Scientist: How does a small helical protein grip a surface that mixes greasy side chains with charges and exposed backbone? Covering the greasy parts releases water, but any polar group buried along the way needs a new partner. The target is an SCP2 domain-containing protein from Bacillus.

Its sequence is: MKENLLAMQAACRDRTHIWPLLPLQPVHVLLEGEGESWLLVISDQGVQLSNRHTDHWHLRLRGGVEPLLEGRGQLRLYERMGAVEVAGFYRVKLWFESFLWLCRPYYETSGTA

The starting minibinder, 79 residues long, is: SPVTIATTRKVLQEIFFAPAEEADESEEGRKELARKNLKVVNALDEKAKKELAVAKDPAARRGLIIARGILATVQRLLQ

Computed backbone of the complex, before any changes:
């Protein structure tokens, strides 16, 4: 998970077309995978990563989050299939789906699935 | 005022992070909000398109191209 999150952080820093989507107020996204928990704090400073527990979040994803970080699916589809549980406002979920797409790894051949 | 990265960002902040008064999470509420927001995004993209057609300054052109790119992504999401 950490490697994919570092790639996201780098993509957000380097890809100028993401900047209009960066929130004016920090958005806290809690990712709870298998045996790992990561907090993303996303703002106009980019993506900040922490593995601390928090009760303060705008969006929480629980379950098979790794494929979403790898650009292999859409958040709403994974939630509909029961692969990921999502908590938070619908508008923030839509925002994060856009953000995941814009930060996706660029694969020129078959990616890792 | 002209379409810029900053003005586009303000519009997207309103769409994604506006206060809870738009908290109708029913399917009908979600469809209505998507339709309302799509009108806003389409209007901003049309303005950006018109400005890009006449812009000569390279920095202004790059900003407009970036704005149109992100607006297209959001358009796909809201449909």
């Amino acid at each position: 998970m950490k490697e994919n999150l570092l790639a996201m952080q780098a993509a957000c820093r380097d890809r100028t077309h993401i900047w209009p989507l960066l929130p004016l107020q920090p958005v806290h996204v809690l990712l709870e995978g298998e045996g790992e928990s990561w907090l993303l704090v996303i703002s106009d400073q980019g993506v900040q990563l922490s593995n601390r527990h928090t009760d303060h979040w705008h969006l929480r994803l629980r379950g098979g989050v790794e494929p979403l970080l790898e650009g292999r699916g859409q958040l709403r589809l994974y939630e509909r299939m029961g692969a990921v549980e999502v908590a938070g406002f619908y508008r923030v979920k839509l925002w994060f789906e856009s953000f995941l797409w814009l930060c996706r790894p660029y694969y020129e051949t078959s990616g890792t699935a | 005022s002209p379409v810029t990265i900053a003005t586009t960002r303000k519009v997207l902040q309103e769409i994604f992070f506006a206060p809870a008064e738009e908290a109708d999470e029913s399917e009908e509420g979600r469809k209505e909000l998507a339709r309302k927001n799509l009108k806003v995004v389409n209007a901003l993209d049309e303005k950006a398109k018109k400005e890009l057609a006449v812009a000569k300054d390279p920095a202004a052109r790059r900003g407009l191209i970036i704005a149109r790119g992100i607006l297209a992504t959001v358009q796909r999401l809201l449909q």

Colleague: Every structure and binding change we discuss is a computational prediction, not an observation. Mutations are always in the binder, and each round is compared with the parent, the best design so far.

Scientist: Take Leu12→Asp/Gln13→Glu, in the first helix. Leu12 rests on target Pro20 and Leu21, while Gln13 hydrogen-bonds to the backbone of target Leu22 and Leu24.

Colleague: Predicted binding is greatly reduced, and no reliable bound arrangement emerges. Carboxylates would plausibly suit neither a nonpolar patch nor backbone carbonyls, though the two effects can't be separated.

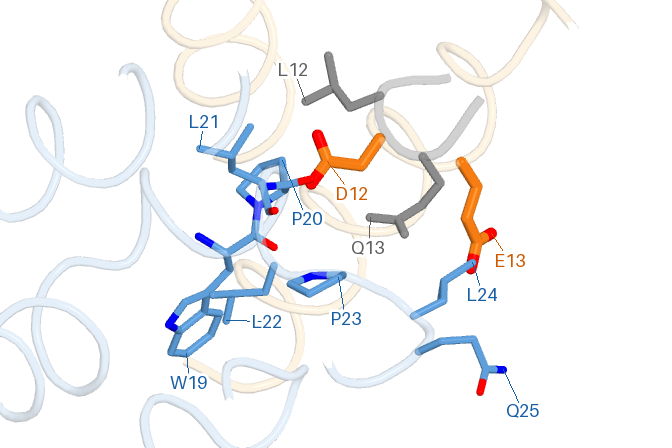
Leu12→Asp/Gln13→Glu laid onto the parent's pose, with old side chains gray, new ones orange and target Trp19 through Gln25 blue. Dashes in these pictures mark polar contacts in a single prediction; only those that persist from model to model count as bonds in the text.

Scientist: What about Arg9→Tyr/Ile15→Asp? Arg9 lies against target Trp19, Pro20 and Leu24 and bonds to the backbone of Leu22 and Pro23. Ile15 only grazes target Arg91.

Colleague: That gives a large predicted loss, again without a trustworthy pose. A rigid ring may fit poorly where a flexible chain reaches the backbone, but Asp15 could also contribute.

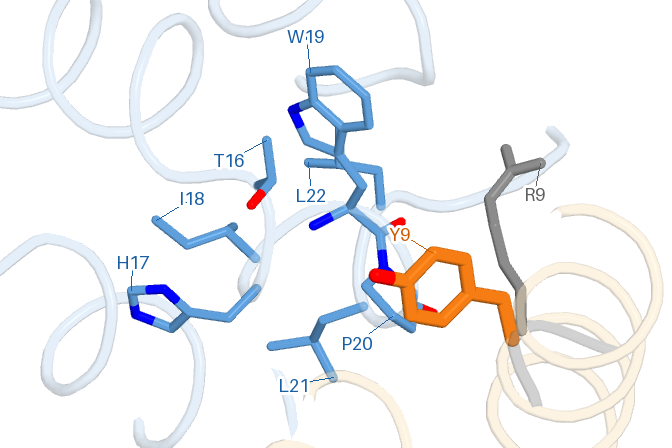
Arg9→Tyr laid onto the parent's pose, beside target Thr16 through Leu22.

Scientist: In the third helix, Leu77 touches target Leu94 and Glu97, and its backbone bonds to target Arg76. What does Leu77→Val do?

Colleague: Predicted binding is greatly improved, and this becomes the parent. Val77 keeps those contacts and adds target Ser98. Binder Thr73 now meets target Trp101, and binder Arg9 bonds to the backbone of target Trp19. The shorter side chain may let the helix settle closer.

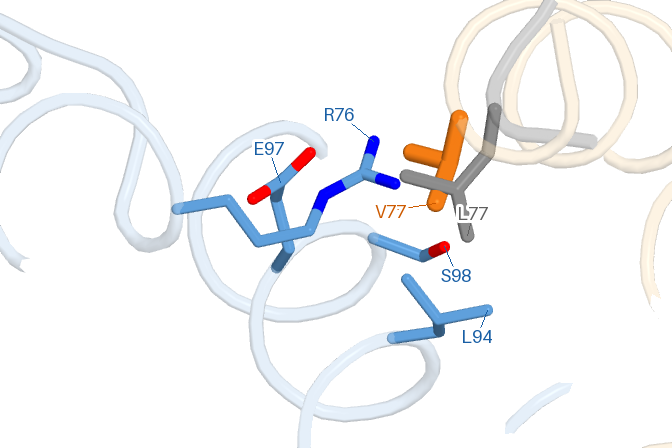
Leu77→Val among target Arg76, Leu94, Glu97 and Ser98.

Scientist: And Ile5→Val/Leu12→Tyr? In this parent both first-helix residues touch target Pro20, and Ile5 also reaches target Trp19.

Colleague: The modelled interaction gets much weaker. Tyr12 hydrogen-bonds to target Trp95 and the Leu21 backbone, but Val5 hardly reaches the target, and binder Arg9 loses target Trp19 and a salt bridge to Asp44. Perhaps the bulky ring shifts the helix, costing more than its bonds repay.

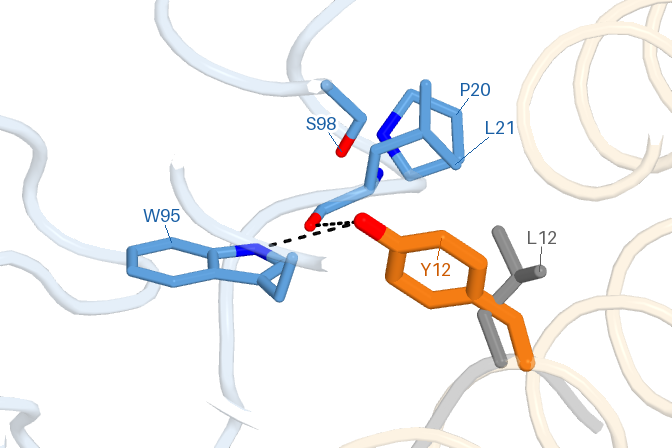
Leu12→Tyr beside target Pro20, Leu21, Trp95 and Ser98.

Scientist: Consider Phe17→Pro/Arg30→Gly. Phe17 ends the first helix against target Pro23, Val27 and Trp95. Arg30, in the second, leans on target Tyr90 near the similarly charged Lys93.

Colleague: Predicted binding is essentially unchanged, so the parent stays. Pro17 meets target Arg91, which loses its bond to binder Ala18, and Gly30 just brushes target Tyr90. New contacts may compensate: binder Pro19 reaches target His58 and Val92, and binder Lys31 reaches target Tyr90.

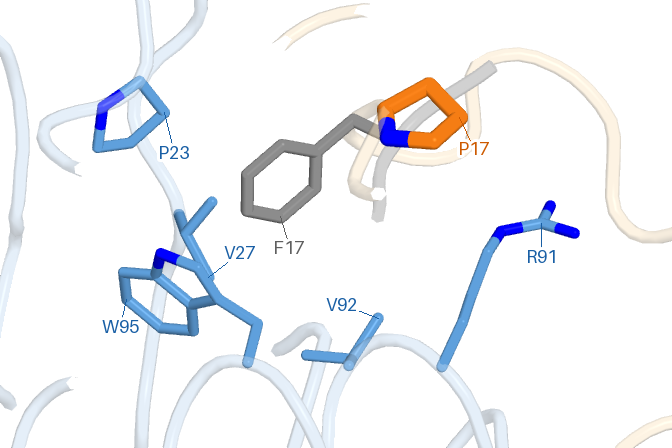
Phe17→Pro with target Pro23, Val27, Arg91, Val92 and Trp95.

Scientist: How does Arg9→Gln/Ile70→Thr fare? Arg9 has that salt bridge to target Asp44, plus bonds to the backbone of Trp19 and Leu22. Ile70, in the third helix, touches target Pro20 and Leu102.

Colleague: It comes out ahead in the prediction, and both mutations carry forward. Gln9 gives up the salt bridge and the bond to target Trp19, but still bonds to Leu22 and covers Pro20 and Leu24. Thr70 stays on target Pro20 and hydrogen-bonds to the His17 backbone. Neutral polar groups may suit this exposed backbone, though neither mutation can take sole credit.

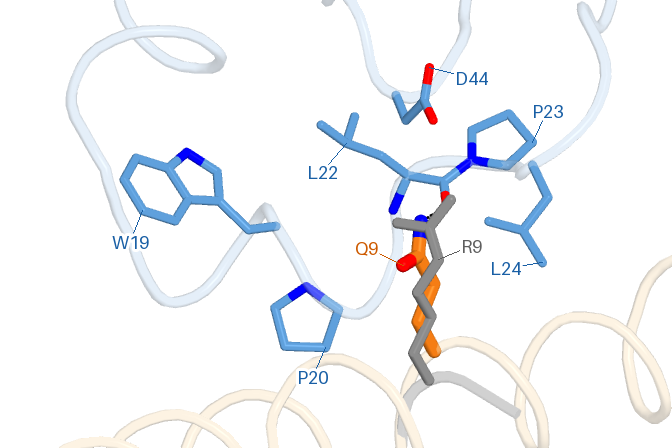
Arg9→Gln near target Trp19, Pro20, Leu22, Leu24 and Asp44.

Scientist: Then Phe16→Val/Thr70→Leu? Phe16, in the first helix, sits among target Leu21, Leu94 and Trp95, and Thr70 has its bond to target His17.

Colleague: The pair is predicted to be very harmful. Val16 retains only target Trp95. Leu70 touches target Pro20 without the hydrogen bond, and binder Gln9 loses target Leu22 and Leu24. Removing the ring and the hydroxyl together probably loosens both helices.

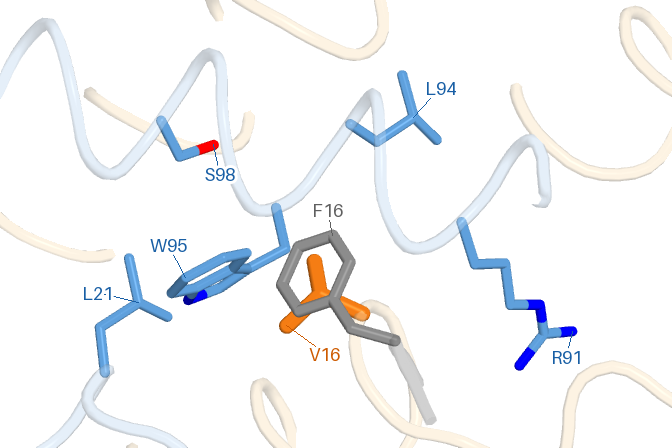
Phe16→Val among target Leu21, Arg91, Leu94, Trp95 and Ser98.

Scientist: Gly69, in the third helix, scarcely reaches target His17. What happens with Gly69→Asn?

Colleague: The prediction stays about level, and the parent is kept. Asn69 rests against target His17, but that extra contact seems to add little.

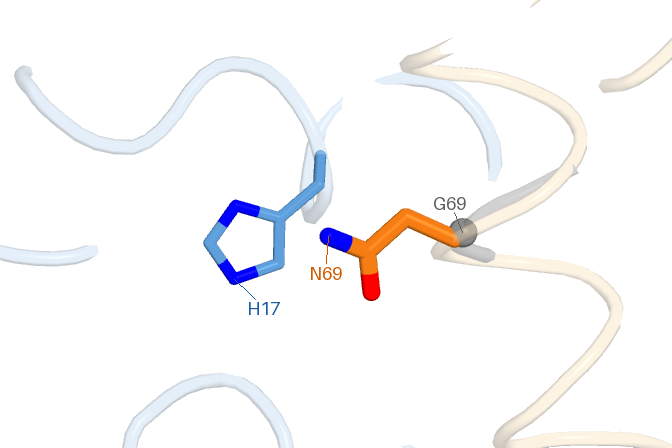
Gly69→Asn beside target His17.

Scientist: What of Phe16→Ile/Leu33→Asn? Phe16 spans target Leu21, Leu94 and Trp95, while Leu33, in the second helix, lies against target Arg91.

Colleague: It falls far behind in the prediction. Ile16 touches target Trp95 and bonds through its backbone to target Arg91, but misses the leucines. Asn33 makes no lasting contact, and binder Gln13 loses its bond to target Leu22. Being greasy may not be enough without the ring's reach.

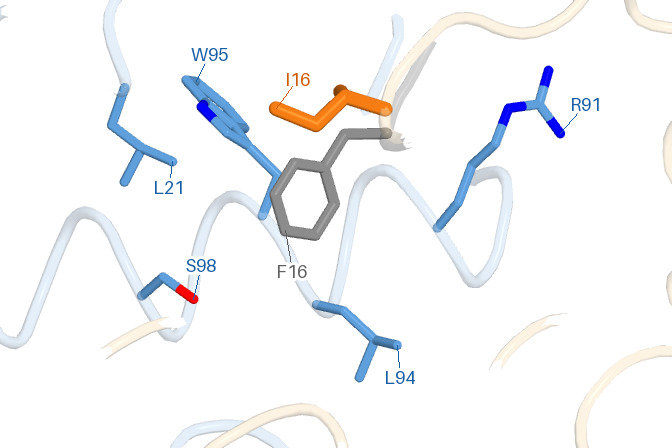
Phe16→Ile with target Leu21, Arg91, Leu94, Trp95 and Ser98.

Scientist: Suppose the pair is Phe16→Ile/Leu78→Ile. Phe16 starts from the same contacts, and Leu78, in the third helix, skims target Leu94.

Colleague: Predicted binding is reduced. Ile16 again misses the target's leucines, and Ile78 has no stable contact. The missing ring is the likely shared cost, and the milder loss suggests Asn33 adds a penalty in the previous round.

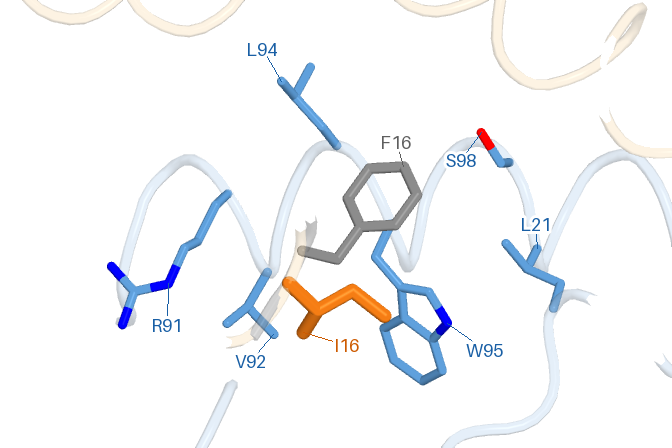
Phe16→Ile beside target Leu21, Arg91, Val92, Leu94 and Trp95.

Scientist: And Ile15→Phe/Thr73→Val? Ile15 is at the fringe of target Arg91, while Thr73, in the third helix, contacts target Ser98, Trp101 and Leu102.

Colleague: There is a predicted loss. Both new residues touch what the old ones do, so the contacts don't explain it.

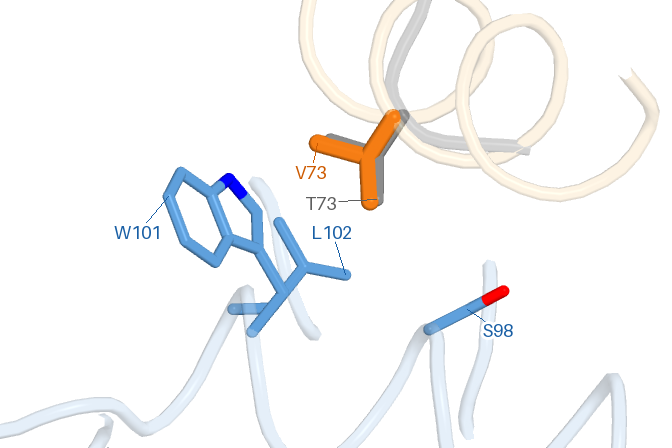
Thr73→Val against target Ser98, Trp101 and Leu102.

Scientist: How about Phe16→Val/Ala18→Ser? Phe16 covers its nonpolar patch, and Ala18, in the following loop, bonds through its backbone to target Arg91.

Colleague: The modelled interaction gets weaker. Val16 and Ser18 merely graze target Arg91, and binder Gln13 loses its bond to target Leu22. Every variant lacking Phe16 falls behind, which points to the ring, although it is never replaced alone.

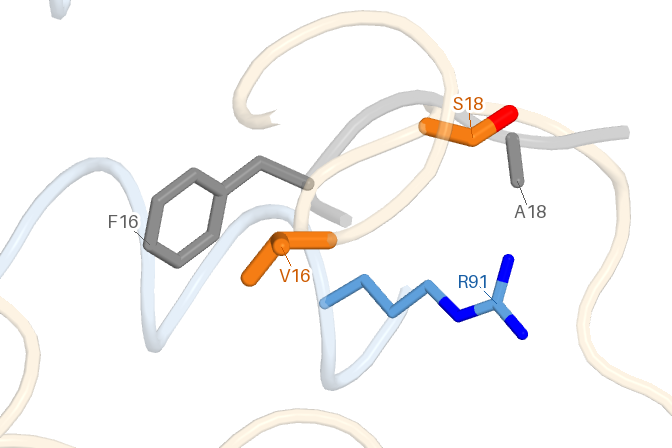
Phe16→Val/Ala18→Ser near target Arg91, with the parent laid onto the new pose.

Scientist: Leu12 now rests on target Leu21. What does Leu12→Met bring?

Colleague: It is predicted to be harmless, with no real gain, so leucine stays. Met12 keeps that contact, presumably because it is flexible, nonpolar and similar in size.

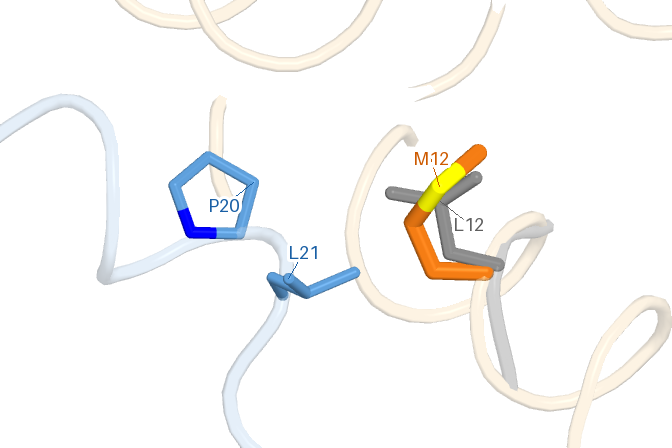
Leu12→Met beside target Pro20 and Leu21.

Scientist: Take Gln13→Asn/Glu21→Thr. Gln13 lies along target Pro23 and Leu24, bonding to the backbone of Leu22 and Leu24. Glu21, in the binder's loop, has no persistent partner on the target.

Colleague: Predicted binding is improved, making this the parent. Asn13 preserves those contacts with a shorter chain, and Thr21 remains off the interface. Binder Ile5 gains target Trp19 and binder Ala20 gains target Phe89, while binder Leu33 leaves target Arg91. The shorter amide may draw the helix in, or Thr21 may reshape the loop.

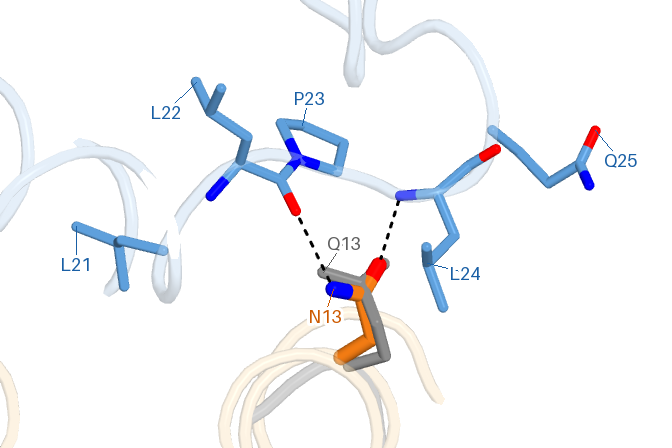
Gln13→Asn alongside target Leu21 through Gln25.

Scientist: What follows from Ala18→Gly/Thr73→Val? Ala18 still bonds to target Arg91, and Thr73 meets target Ser98, Trp101 and Leu102.

Colleague: Predicted binding is about the same, and neither is kept. Both positions hold their contacts, though binder Ala20 loses target Phe89. Valine seems tolerable here, which casts suspicion on Phe15 in the earlier pair, but the parents differ.

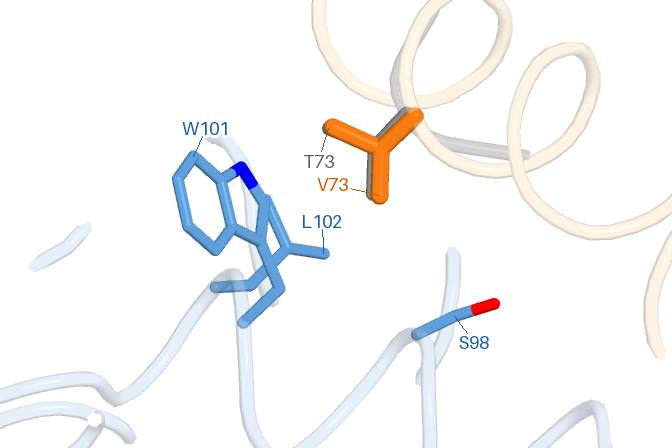
Thr73→Val with target Ser98, Trp101 and Leu102.

Scientist: And Phe17→Tyr/Pro19→Tyr? Phe17 nestles among target Pro23, Val27, Val92 and Trp95, while Pro19, in the binder's loop, brushes target Arg91.

Colleague: This comes out behind in the prediction. Tyr17 gains a hydrogen bond to target Trp95 but loses Val92, and Tyr19 stays peripheral. Burying a hydroxyl may be costly, or the loop may miss proline's stiffness.

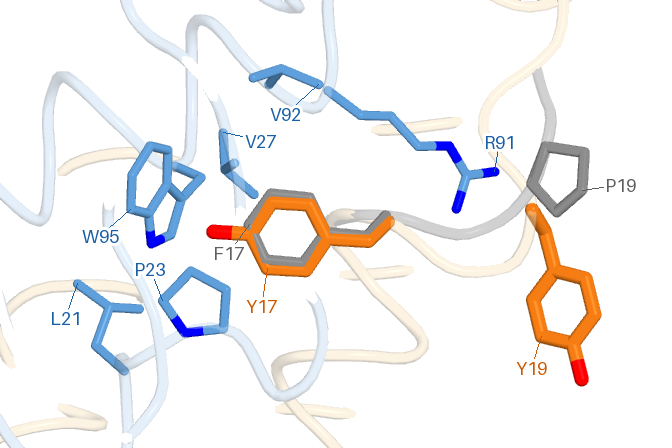
Phe17→Tyr/Pro19→Tyr near target Pro23, Val27, Arg91, Val92 and Trp95.

Scientist: What about Ile15→Asn/Leu33→Asp? Ile15 lightly touches target Arg91, and Leu33 now has no regular contact.

Colleague: The modelled interaction hardly changes, so the parent stands. Asn15 remains marginal, while Asp33 forms a salt bridge with target Arg91. Stripping water from those charges may cancel the benefit.

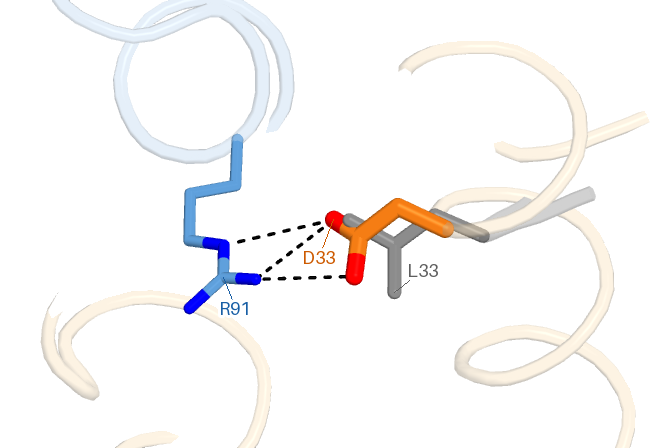
Leu33→Asp beside target Arg91.

Scientist: Which design ranks highest overall?

Colleague: The one carrying Arg9→Gln/Gln13→Asn/Glu21→Thr/Ile70→Thr/Leu77→Val. Its predicted binding is greatly improved over the start, and its interface is modelled with confidence.

Its sequence is: SPVTIATTQKVLNEIFFAPATEADESEEGRKELARKNLKVVNALDEKAKKELAVAKDPAARRGLIIARGTLATVQRVLQ

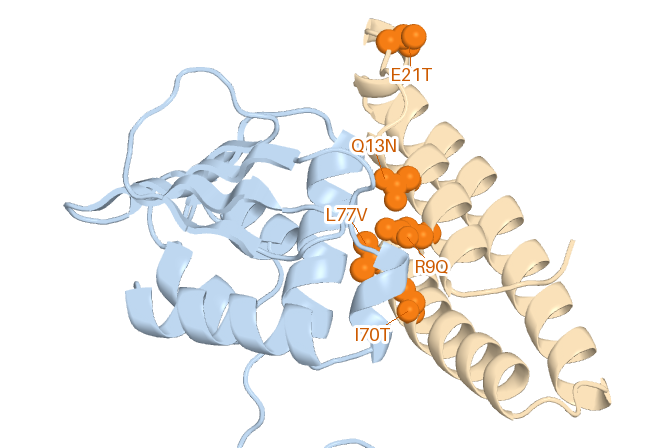
The whole final complex, with the target pale blue, the binder pale orange and side chains that differ from the start as orange spheres.

Scientist: So what does this target want from a binder?

Colleague: The predictions favor a nonpolar center edged by neutral hydrogen-bonding groups. Binder Phe16 spans target Leu21, Leu94 and Trp95, supported by leucine or methionine at binder position 12. Binder Phe17 extends that patch, though its ring appears less essential. Along the target's exposed backbone, they favor the binder amides Gln9 and Asn13 and the small hydroxyl of Thr70, each judged only as part of a pair. The clearest single preference is compact valine at binder position 77, against target Leu94 and Ser98.

With the same caution about pairs, the predictions argue against acids at binder positions 12 and 13, tyrosine at 9 or 12, and smaller branched residues at 16. An added hydrogen bond or salt bridge doesn't ensure a predicted gain, so preserve the close nonpolar fit first.